# Design review: an antibody Fv against a Bathyarchaeota nuclease-like domain

The target is the Phage-Barnase-EndoU-ColicinE5/D-RelE like nuclease 2 domain-containing protein from Candidatus Bathyarchaeota archaeon. The binder is an antibody Fv, a paired VH and VL.

Target sequence: MEGCDEFTVSDNVVKHVFKRHRDWVNMIGLRSVEDVKTFMMDVLKRPDEVYRDNFNGNIRYFLRRISDDYWLCVITVGSEARTAYLINQKKYSRYRVARWL

Starting binder: VH: EVQLQESGPSLVKPSQTLSLTCSVTGDSVAYIQRSWIRKFPGNKLEYMGYIFNSKSTYYHPSLKSRISITRDTSKNQYYLQLNSVTTEDTATYYCARVGLVYWGQGTSVTVSS VL: DIVLTQSPATLSVTPGDSVSLSCRASQSVGTDLHWYQQKSHESPRLLIKYATTLLSGIPSRFSGSGSGTDFTLSINSVETEDFGMYFCQQDKERPLTFGGGTKLEIK

Co-folded model of the target and the binder:
Amino acid sequence: MEGCDEFTVSDNVVKHVFKRHRDWVNMIGLRSVEDVKTFMMDVLKRPDEVYRDNFNGNIRYFLRRISDDYWLCVITVGSEARTAYLINQKKYSRYRVARWL
Amino acid sequence: EVQLQESGPSLVKPSQTLSLTCSVTGDSVAYIQRSWIRKFPGNKLEYMGYIFNSKSTYYHPSLKSRISITRDTSKNQYYLQLNSVTTEDTATYYCARVGLVYWGQGTSVTVSS
Amino acid sequence: DIVLTQSPATLSVTPGDSVSLSCRASQSVGTDLHWYQQKSHESPRLLIKYATTLLSGIPSRFSGSGSGTDFTLSINSVETEDFGMYFCQQDKERPLTFGGGTKLEIK
């Protein structure tokens, strides 16, 4: 496990996710800004899969398999989390082939 | 590291209810889909079903009338209940996390009079 | 239900041999086909996900190929630790299903 300064998840990003991405927040049962932050940090520390963007190497995709149908994707630029959203299985498969390294 | 471990009786009589527990460490039971799978004598694997966070569950159609999967997030455990068992339910039972990368060690259950 | 048919049922080989295990799906699963190893008294271990992607920590002598309905797991130069059961599994559609397995055993 790397040190705790490897990733930054700012309160502003967490509030943005909680407010703008209520589809997955509600689906997995996260009830507070604190829960969202904790879960995003957990995904960054213990991802199921990690990919780099094939067009911008500073962008990484940290994935947690949520269900058979969905993955949670936390996006970082450098060491900073920028957002998190669900991707469905079809988009995951397409990205693996075409977008990720 | 994520670990899952099954526990429960190794012998159950026909018509009784089979109850198994999956204890999880290194990971939260909450927020992601949790599964039960069984392996019959003869090495046939069956995906029995799952519980997702909230009220969402899925059960194999052949088991739908007699299976229940539940969880207790405060204990970091989830459970299998299979009603009205017969000798055909004799199998090794596994708990597994979605994606089926993390499995428990399995628990052998014999249904016999 | 999508039926996965594995062949052969049993494959007897000497360490050092190279082998191929077949999995055929009753309808297309795209690349949503995964391979597991299960040794005696152990739980299944995922080797290959999405037909061709080798999991971290799995020896490079394992490889997968195929898409749609026809899939192959290949082991280049079998080692003694490789003997056991091999299962394919699809998650394209519910219920998730497994193949009947191929037993890889020492000759």

Structures and binding outcomes alike are computed, by scoring modelled interfaces, and nothing here has been measured. Numbering runs sequentially along each chain. Binder residues carry the prefix H: or L:, and target residues are called the target's.

## The site and the starting interface

The target's surface here mixes three characters: a greasy area (Ile28, Leu30, Phe39), a strand region rich in charge (Asp48, Glu49, Arg64, Arg65, Ile66, Asp68), and an aromatic and polar edge (Trp71, Gln89, Tyr92, Arg96).

In the starting model, H:Tyr31 covers Leu30 and Phe39, while H:Gln33 pairs backbone to backbone with Ile66 and hydrogen-bonds to Asp68 through its side chain. H:Arg97 forms a salt bridge with Asp48. On the light chain, L:Lys49 pairs with Glu49, L:Asp91 with Arg65 and L:Arg94 with Asp69, and L:Tyr50 and L:Thr53 reach the aromatic edge.

Each round applies its mutations to the template, the best design so far. A variant that comes out ahead becomes the new template.

## Round 1: L:R94Y

L:R94Y replaces a charged CDR-L3 residue with an aromatic one. Predicted affinity falls, and the template stays. L:Arg94 held a salt bridge with the target's Asp69; L:Tyr94 instead hydrogen-bonds to neighbouring Asp68 and rests against it. The likely cost is the positive charge, which suits this acidic pair.

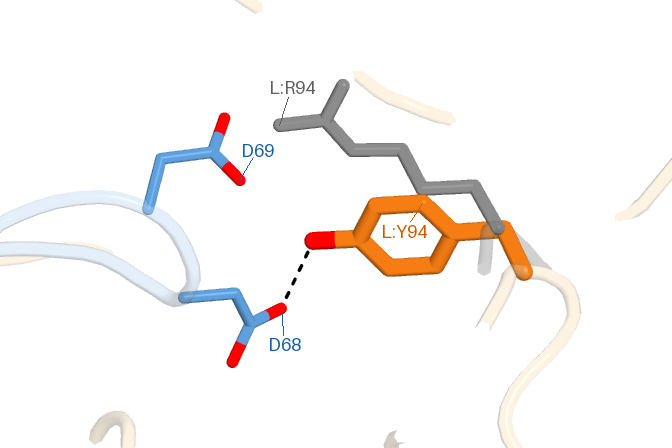
L:R94Y beside the target's Asp68 and Asp69, with the old side chain gray, the new one orange and the target's residues blue. Only one of the repeated predictions is pictured each time, with dashes for its possible hydrogen bonds; the text goes by what most predictions agree on, which may be fewer bonds.

## Round 2: H:Q33N

H:Q33N shortens a CDR-H1 side chain but keeps its amide. It falls far behind in the prediction, so the template is unchanged. H:Gln33 bonded to Asp68 and lay against Ser67, besides its backbone pairing with Ile66. The model finds no trustworthy placement for the variant. Asn is probably too short to replace Gln here, even with the same polar group.

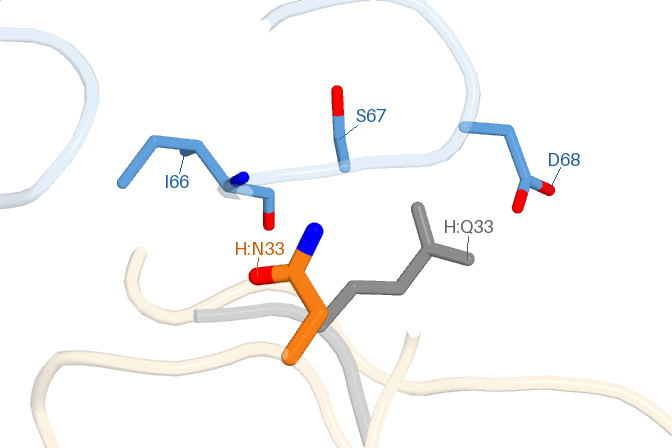
H:Q33N laid onto the earlier design's pose, near the target's Ile66, Ser67 and Asp68.

## Round 3: H:R97N/H:G99Q

This round changes two CDR-H3 residues, H:R97N and H:G99Q. Together they are predicted to diminish binding severely, and the template is kept. H:Arg97 bridged to Asp48, though it also sat near like-charged Arg64; H:Gly99 only grazed Arg65. The variant has no reliable modelled pose. Losing the charge opposite Asp48 plausibly hurts, but the added bulk at 99 could matter as much.

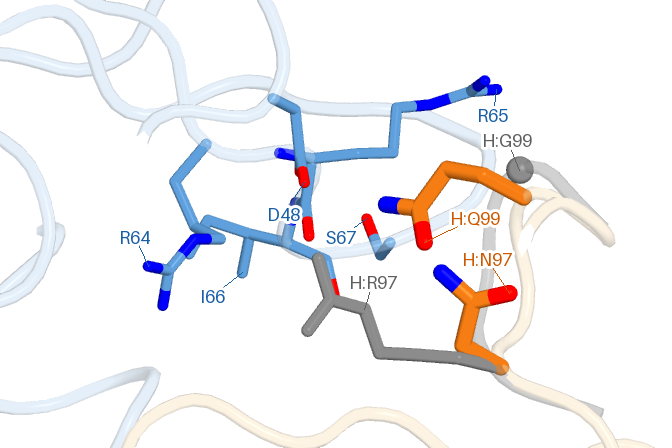
H:R97N and H:G99Q laid onto the earlier design's pose, near the target's Asp48, Arg64, Arg65, Ile66 and Ser67.

## Round 4: L:D91S

L:D91S swaps an acid in CDR-L3 for a small neutral residue. The variant comes out behind in the prediction and is not carried forward. L:Asp91 formed a salt bridge with the target's Arg65, whereas L:Ser91 makes no lasting contact. The simplest inference is that Ser cannot replace the lost charge pairing.

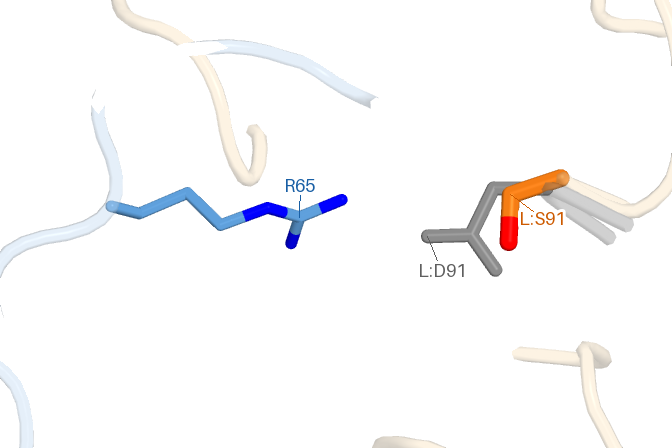
L:D91S near the target's Arg65.

## Round 5: H:Y31R

H:Y31R puts a charged side chain where CDR-H1 had an aromatic one. Predicted affinity drops steeply, leaving the template in place. H:Tyr31 covered the target's Leu30 and Phe39; with Arg, the model no longer commits to a pose. A positive charge is probably a poor match for this greasy surface.

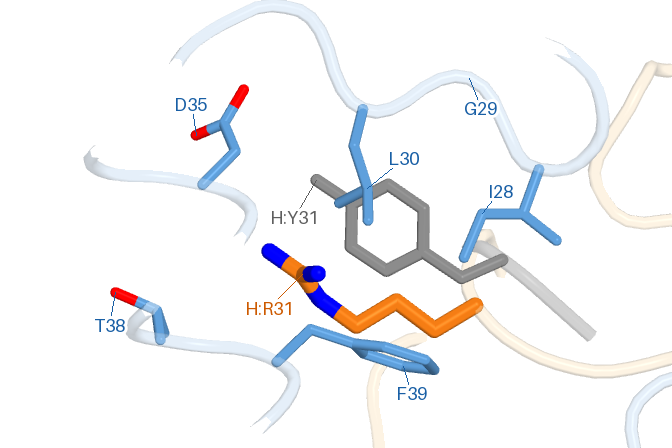
H:Y31R laid onto the earlier design's pose, near the target's Ile28, Gly29, Leu30, Asp35, Thr38 and Phe39.

## Round 6: H:L100Y/L:T53I

H:L100Y adds a polar aromatic residue in CDR-H3, and L:T53I makes a CDR-L2 residue greasier. The pair is predicted to boost binding and becomes the new template. H:Leu100 had no stable target contact, while H:Tyr100 hydrogen-bonds to Asp68. L:Ile53 trades a hydrogen bond to Arg96 for contact along that residue.

H:Tyr47 also gains a bond to Asp68, while L:Tyr50 loses one to Gln89. The new Tyr hydroxyl offers a plausible reason for the gain, but the two mutations were not separated.

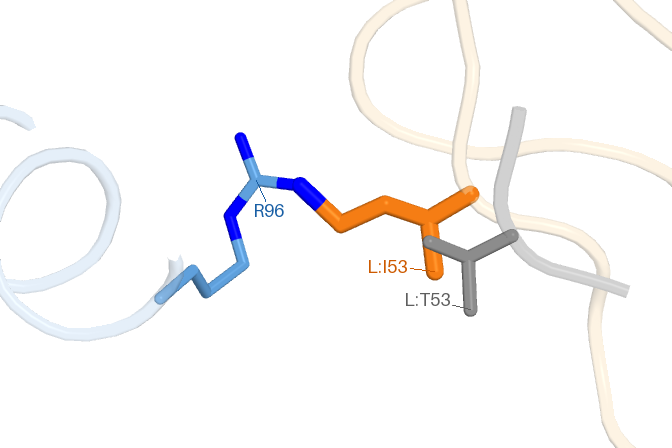
L:T53I against the target's Arg96.

## Round 7: H:N53W/H:R97K

H:N53W enlarges a CDR-H2 side chain, and H:R97K exchanges one positive residue for another. The double mutant ranks below the template in predicted affinity and is dropped. In the current template, the side chain of H:Asn53 bonds to the backbone of Met27; H:Trp53 covers Ile28 and Gly29 instead.

H:Lys97 loses the salt bridge with Asp48, although H:Gln33 gains some contact with Asp68. Charge alone seems not to preserve the Asp48 pairing, but the share of each mutation is unknown.

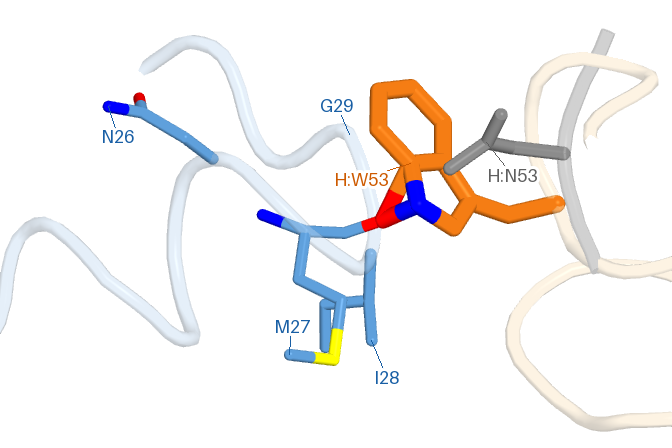
H:N53W near the target's Asn26, Met27, Ile28 and Gly29.

## Round 8: L:Y50F/L:L96K

L:Y50F removes a hydroxyl in CDR-L2, and L:L96K introduces a positive charge in CDR-L3. Predicted affinity rises, and this design takes over as the template. L:Phe50 stays against Trp71 and Tyr92 and adds Gln89. L:Leu96 only brushed Asp68, while L:Lys96 forms a salt bridge with it.

L:Lys49 gains a hydrogen bond to Tyr92. In exchange, H:Tyr47 loses its bond to Asp68, and the salt bridges L:Asp91–Arg65 and L:Arg94–Asp69 disappear, leaving L:Asp91 near like-charged Asp68. The new charge pairing may outweigh these losses, though L:Y50F could contribute too.

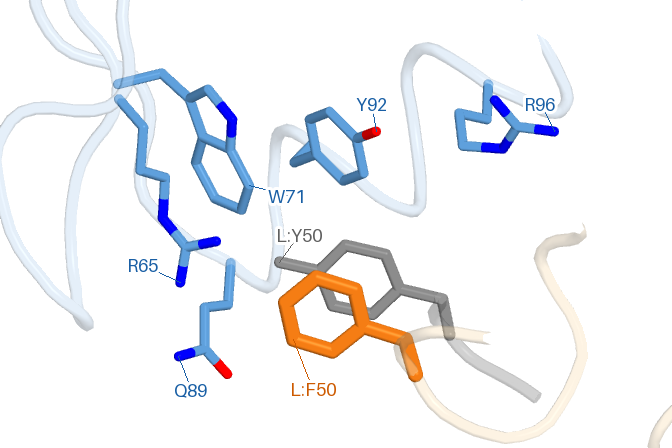
L:Y50F near the target's Arg65, Trp71, Gln89, Tyr92 and Arg96.

## Round 9: H:Q33I/H:R97N

H:Q33I makes a polar CDR-H1 position greasy, and H:R97N removes the positive charge in CDR-H3. Predicted binding collapses, and the template holds. The originals supplied the Asp68 hydrogen bonds and the Asp48 salt bridge; the variant yields no dependable pose. Both changes remove polar or charged groups facing acids, a likely shared weakness, but their effects cannot be divided.

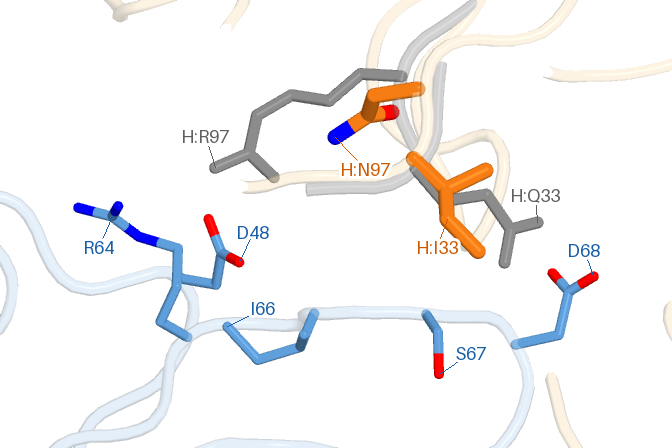
H:Q33I and H:R97N laid onto the earlier design's pose, near the target's Asp48, Arg64, Ile66, Ser67 and Asp68.

## Round 10: H:I32L/L:K49L

H:I32L reshapes a greasy CDR-H1 side chain, and L:K49L replaces a framework lysine with a neutral residue. The result is far worse in the prediction, so neither is kept. H:Ile32 lay against the target's Ile66, while L:Lys49 paired with Glu49 and touched Tyr92. No credible pose emerges for the variant. Loss of the lysine's charge is the plainer suspect, yet H:I32L is not cleared.

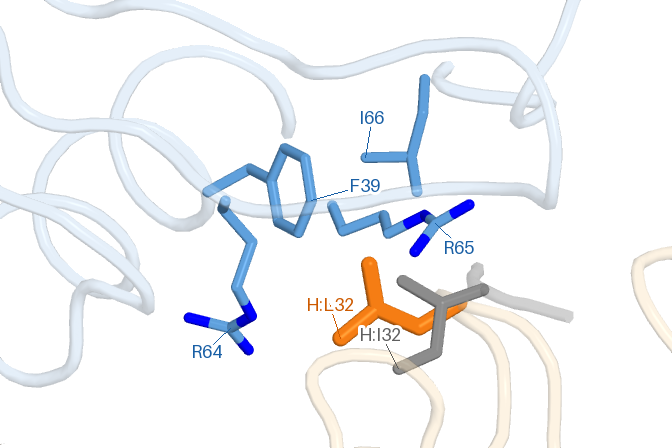
H:I32L near the target's Phe39, Arg64, Arg65 and Ile66.

## Round 11: L:R94K

L:R94K substitutes one positively charged CDR-L3 residue for another. It comes out ahead in the prediction and replaces the template. Neither L:Arg94 in the previous template nor L:Lys94 holds a stable contact with the target. The contacts therefore do not explain the improvement.

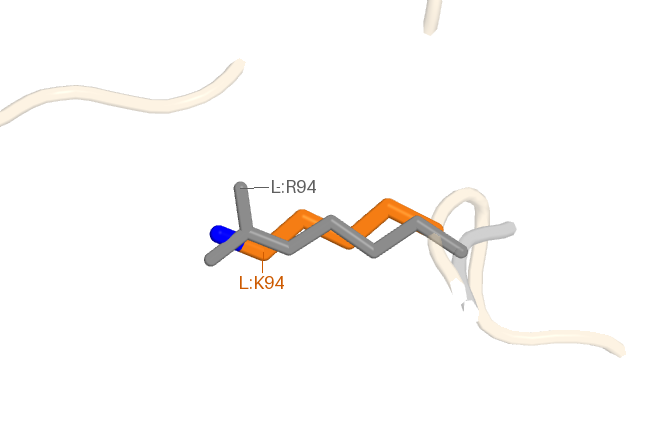
L:R94K, with no target residue close enough to be drawn.

## Round 12: H:Y31S/H:G99P

H:Y31S cuts down the CDR-H1 aromatic, and H:G99P puts a rigid residue in CDR-H3. The pair is predicted to weaken binding greatly, and the template remains. H:Tyr31 covered Ile28, Leu30 and Phe39; H:Ser31 keeps Phe39 and bonds to the backbone of Ile28.

H:Pro99 actually gains contact with Asp48 and Arg65, and L:Lys96 touches Asp68 more closely. Lost aromatic coverage is a reasonable explanation, but proline's effect on the loop cannot be excluded.

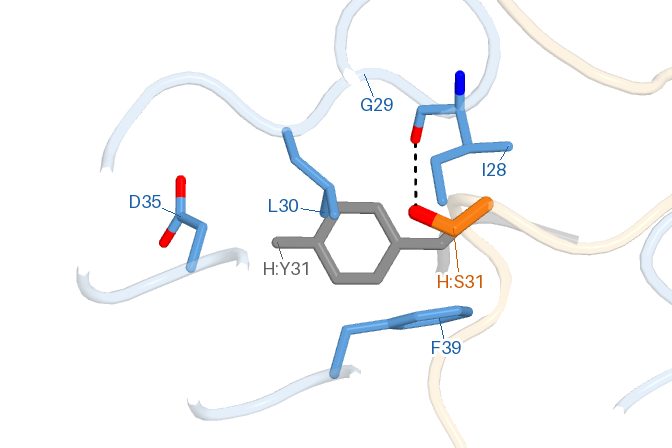
H:Y31S near the target's Ile28, Gly29, Leu30, Asp35 and Phe39.

## Round 13: H:R97N/H:Y100H

H:R97N and H:Y100H alter two polar contacts in CDR-H3. Predicted affinity declines, and the template stands. H:Arg97 loses its salt bridge with Asp48, and H:Tyr100 its hydrogen bond to Asp68; neither replacement settles against the target. A new salt bridge between H:Asp27 and Arg64 evidently does not compensate. Two lost links to acids fit the decline, without showing which matters more.

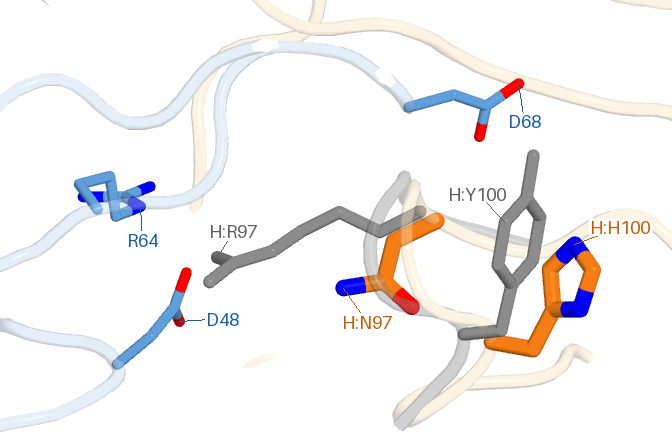
H:R97N and H:Y100H near the target's Asp48, Arg64 and Asp68.

## Round 14: H:N53D/H:G99S

H:N53D turns a neutral CDR-H2 residue acidic, and H:G99S adds a small polar side chain in CDR-H3. This combination trails the template by a wide margin in predicted affinity and is rejected. H:Asp53 loses the bond to the backbone of Met27 and keeps only a glancing touch, while H:Ser99 gains a hydrogen bond to Asp48. The lost Met27 bond may contribute, but the contacts alone hardly account for so large a drop.

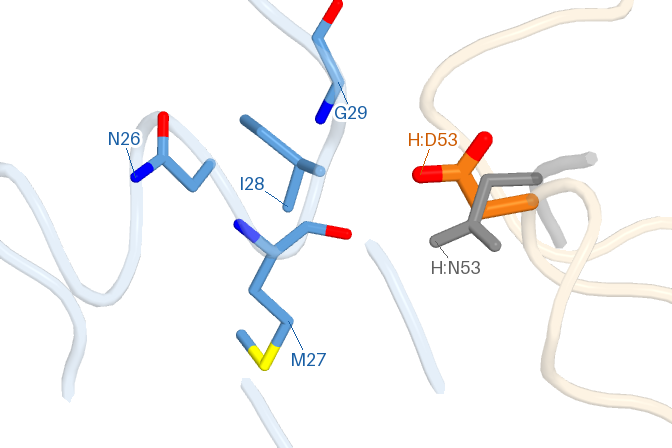
H:N53D near the target's Asn26, Met27, Ile28 and Gly29.

## Round 15: H:Y31R/H:V98T

H:Y31R returns on the newer template, joined by H:V98T, which makes a greasy CDR-H3 residue more polar. Predicted binding again falls sharply, and the template is retained. H:Arg31 still touches Leu30 and Phe39 but loses Ile28; H:Thr98 keeps Arg65 and Ser67 but loses Ile66.

Salt bridges from L:Asp91 to Arg65 and L:Lys94 to Asp69 appear, yet do not rescue the prediction. Charge and polarity against greasy surface are the likely problem, with the contribution of H:V98T unresolved.

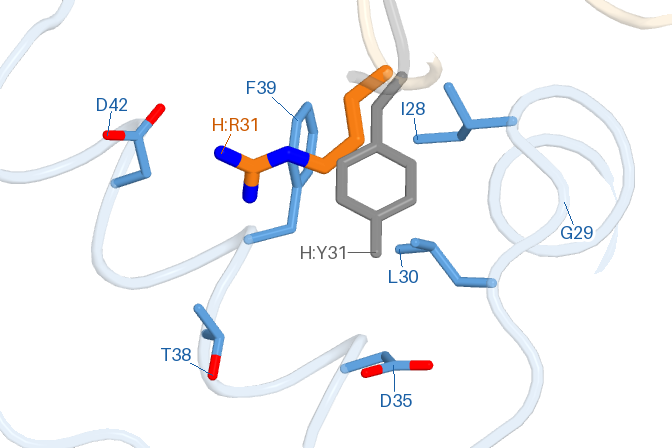
H:Y31R near the target's Ile28, Gly29, Leu30, Asp35, Thr38, Phe39 and Asp42.

## The final design

The overall best is the design from round 11, carrying H:L100Y, L:T53I, L:Y50F, L:L96K and L:R94K. Its predicted affinity is far above the starting design's, and its modelled interface is confident.

Final binder: VH: EVQLQESGPSLVKPSQTLSLTCSVTGDSVAYIQRSWIRKFPGNKLEYMGYIFNSKSTYYHPSLKSRISITRDTSKNQYYLQLNSVTTEDTATYYCARVGYVYWGQGTSVTVSS VL: DIVLTQSPATLSVTPGDSVSLSCRASQSVGTDLHWYQQKSHESPRLLIKFATILLSGIPSRFSGSGSGTDFTLSINSVETEDFGMYFCQQDKEKPKTFGGGTKLEIK

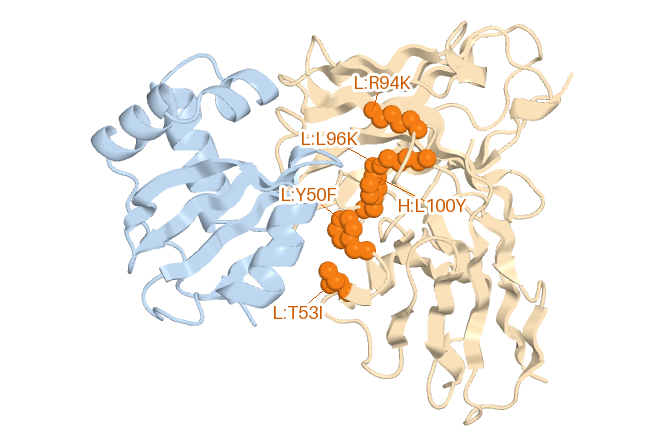
The whole final complex, with the target pale blue, the binder pale orange and the side chains that differ from the start shown as orange spheres.

## What this target wants from a binder

The predictions favor an aromatic residue at H:31, over Ile28, Leu30 and Phe39. Arg there does badly alone and in combination; Ser was tried only alongside another change. At H:33 they favor Gln, whose length and polarity both seem to matter beside Ile66 and Asp68.

Opposite Asp48, keep H:Arg97: every variant with Asn or Lys there fares worse, though always with a second mutation. H:Gly99 deserves similar caution, since Gln, Pro and Ser all appear in failing pairs, even when they add contacts. H:Asn53, with its bond to the backbone of Met27, is also best left alone for now.

Asp68 appears to welcome a hydrogen-bonding Tyr at H:100 and a positive Lys at L:96, both from winning pairs. Keep a positive charge at L:94, where Lys is favored over Arg for reasons the contacts do not reveal, and keep L:Lys49 near Glu49. Greasy residues at L:50 and L:53 suit the edge formed by Trp71, Gln89 and Arg96, again with shared credit.

L:Asp91 is less settled: Ser was worse when Asp91 paired with Arg65, but that salt bridge is absent from the final model. Above all, avoid charge over the greasy patch and the loss of positive charge facing the acids. Testing the paired mutations singly would sharpen this advice most.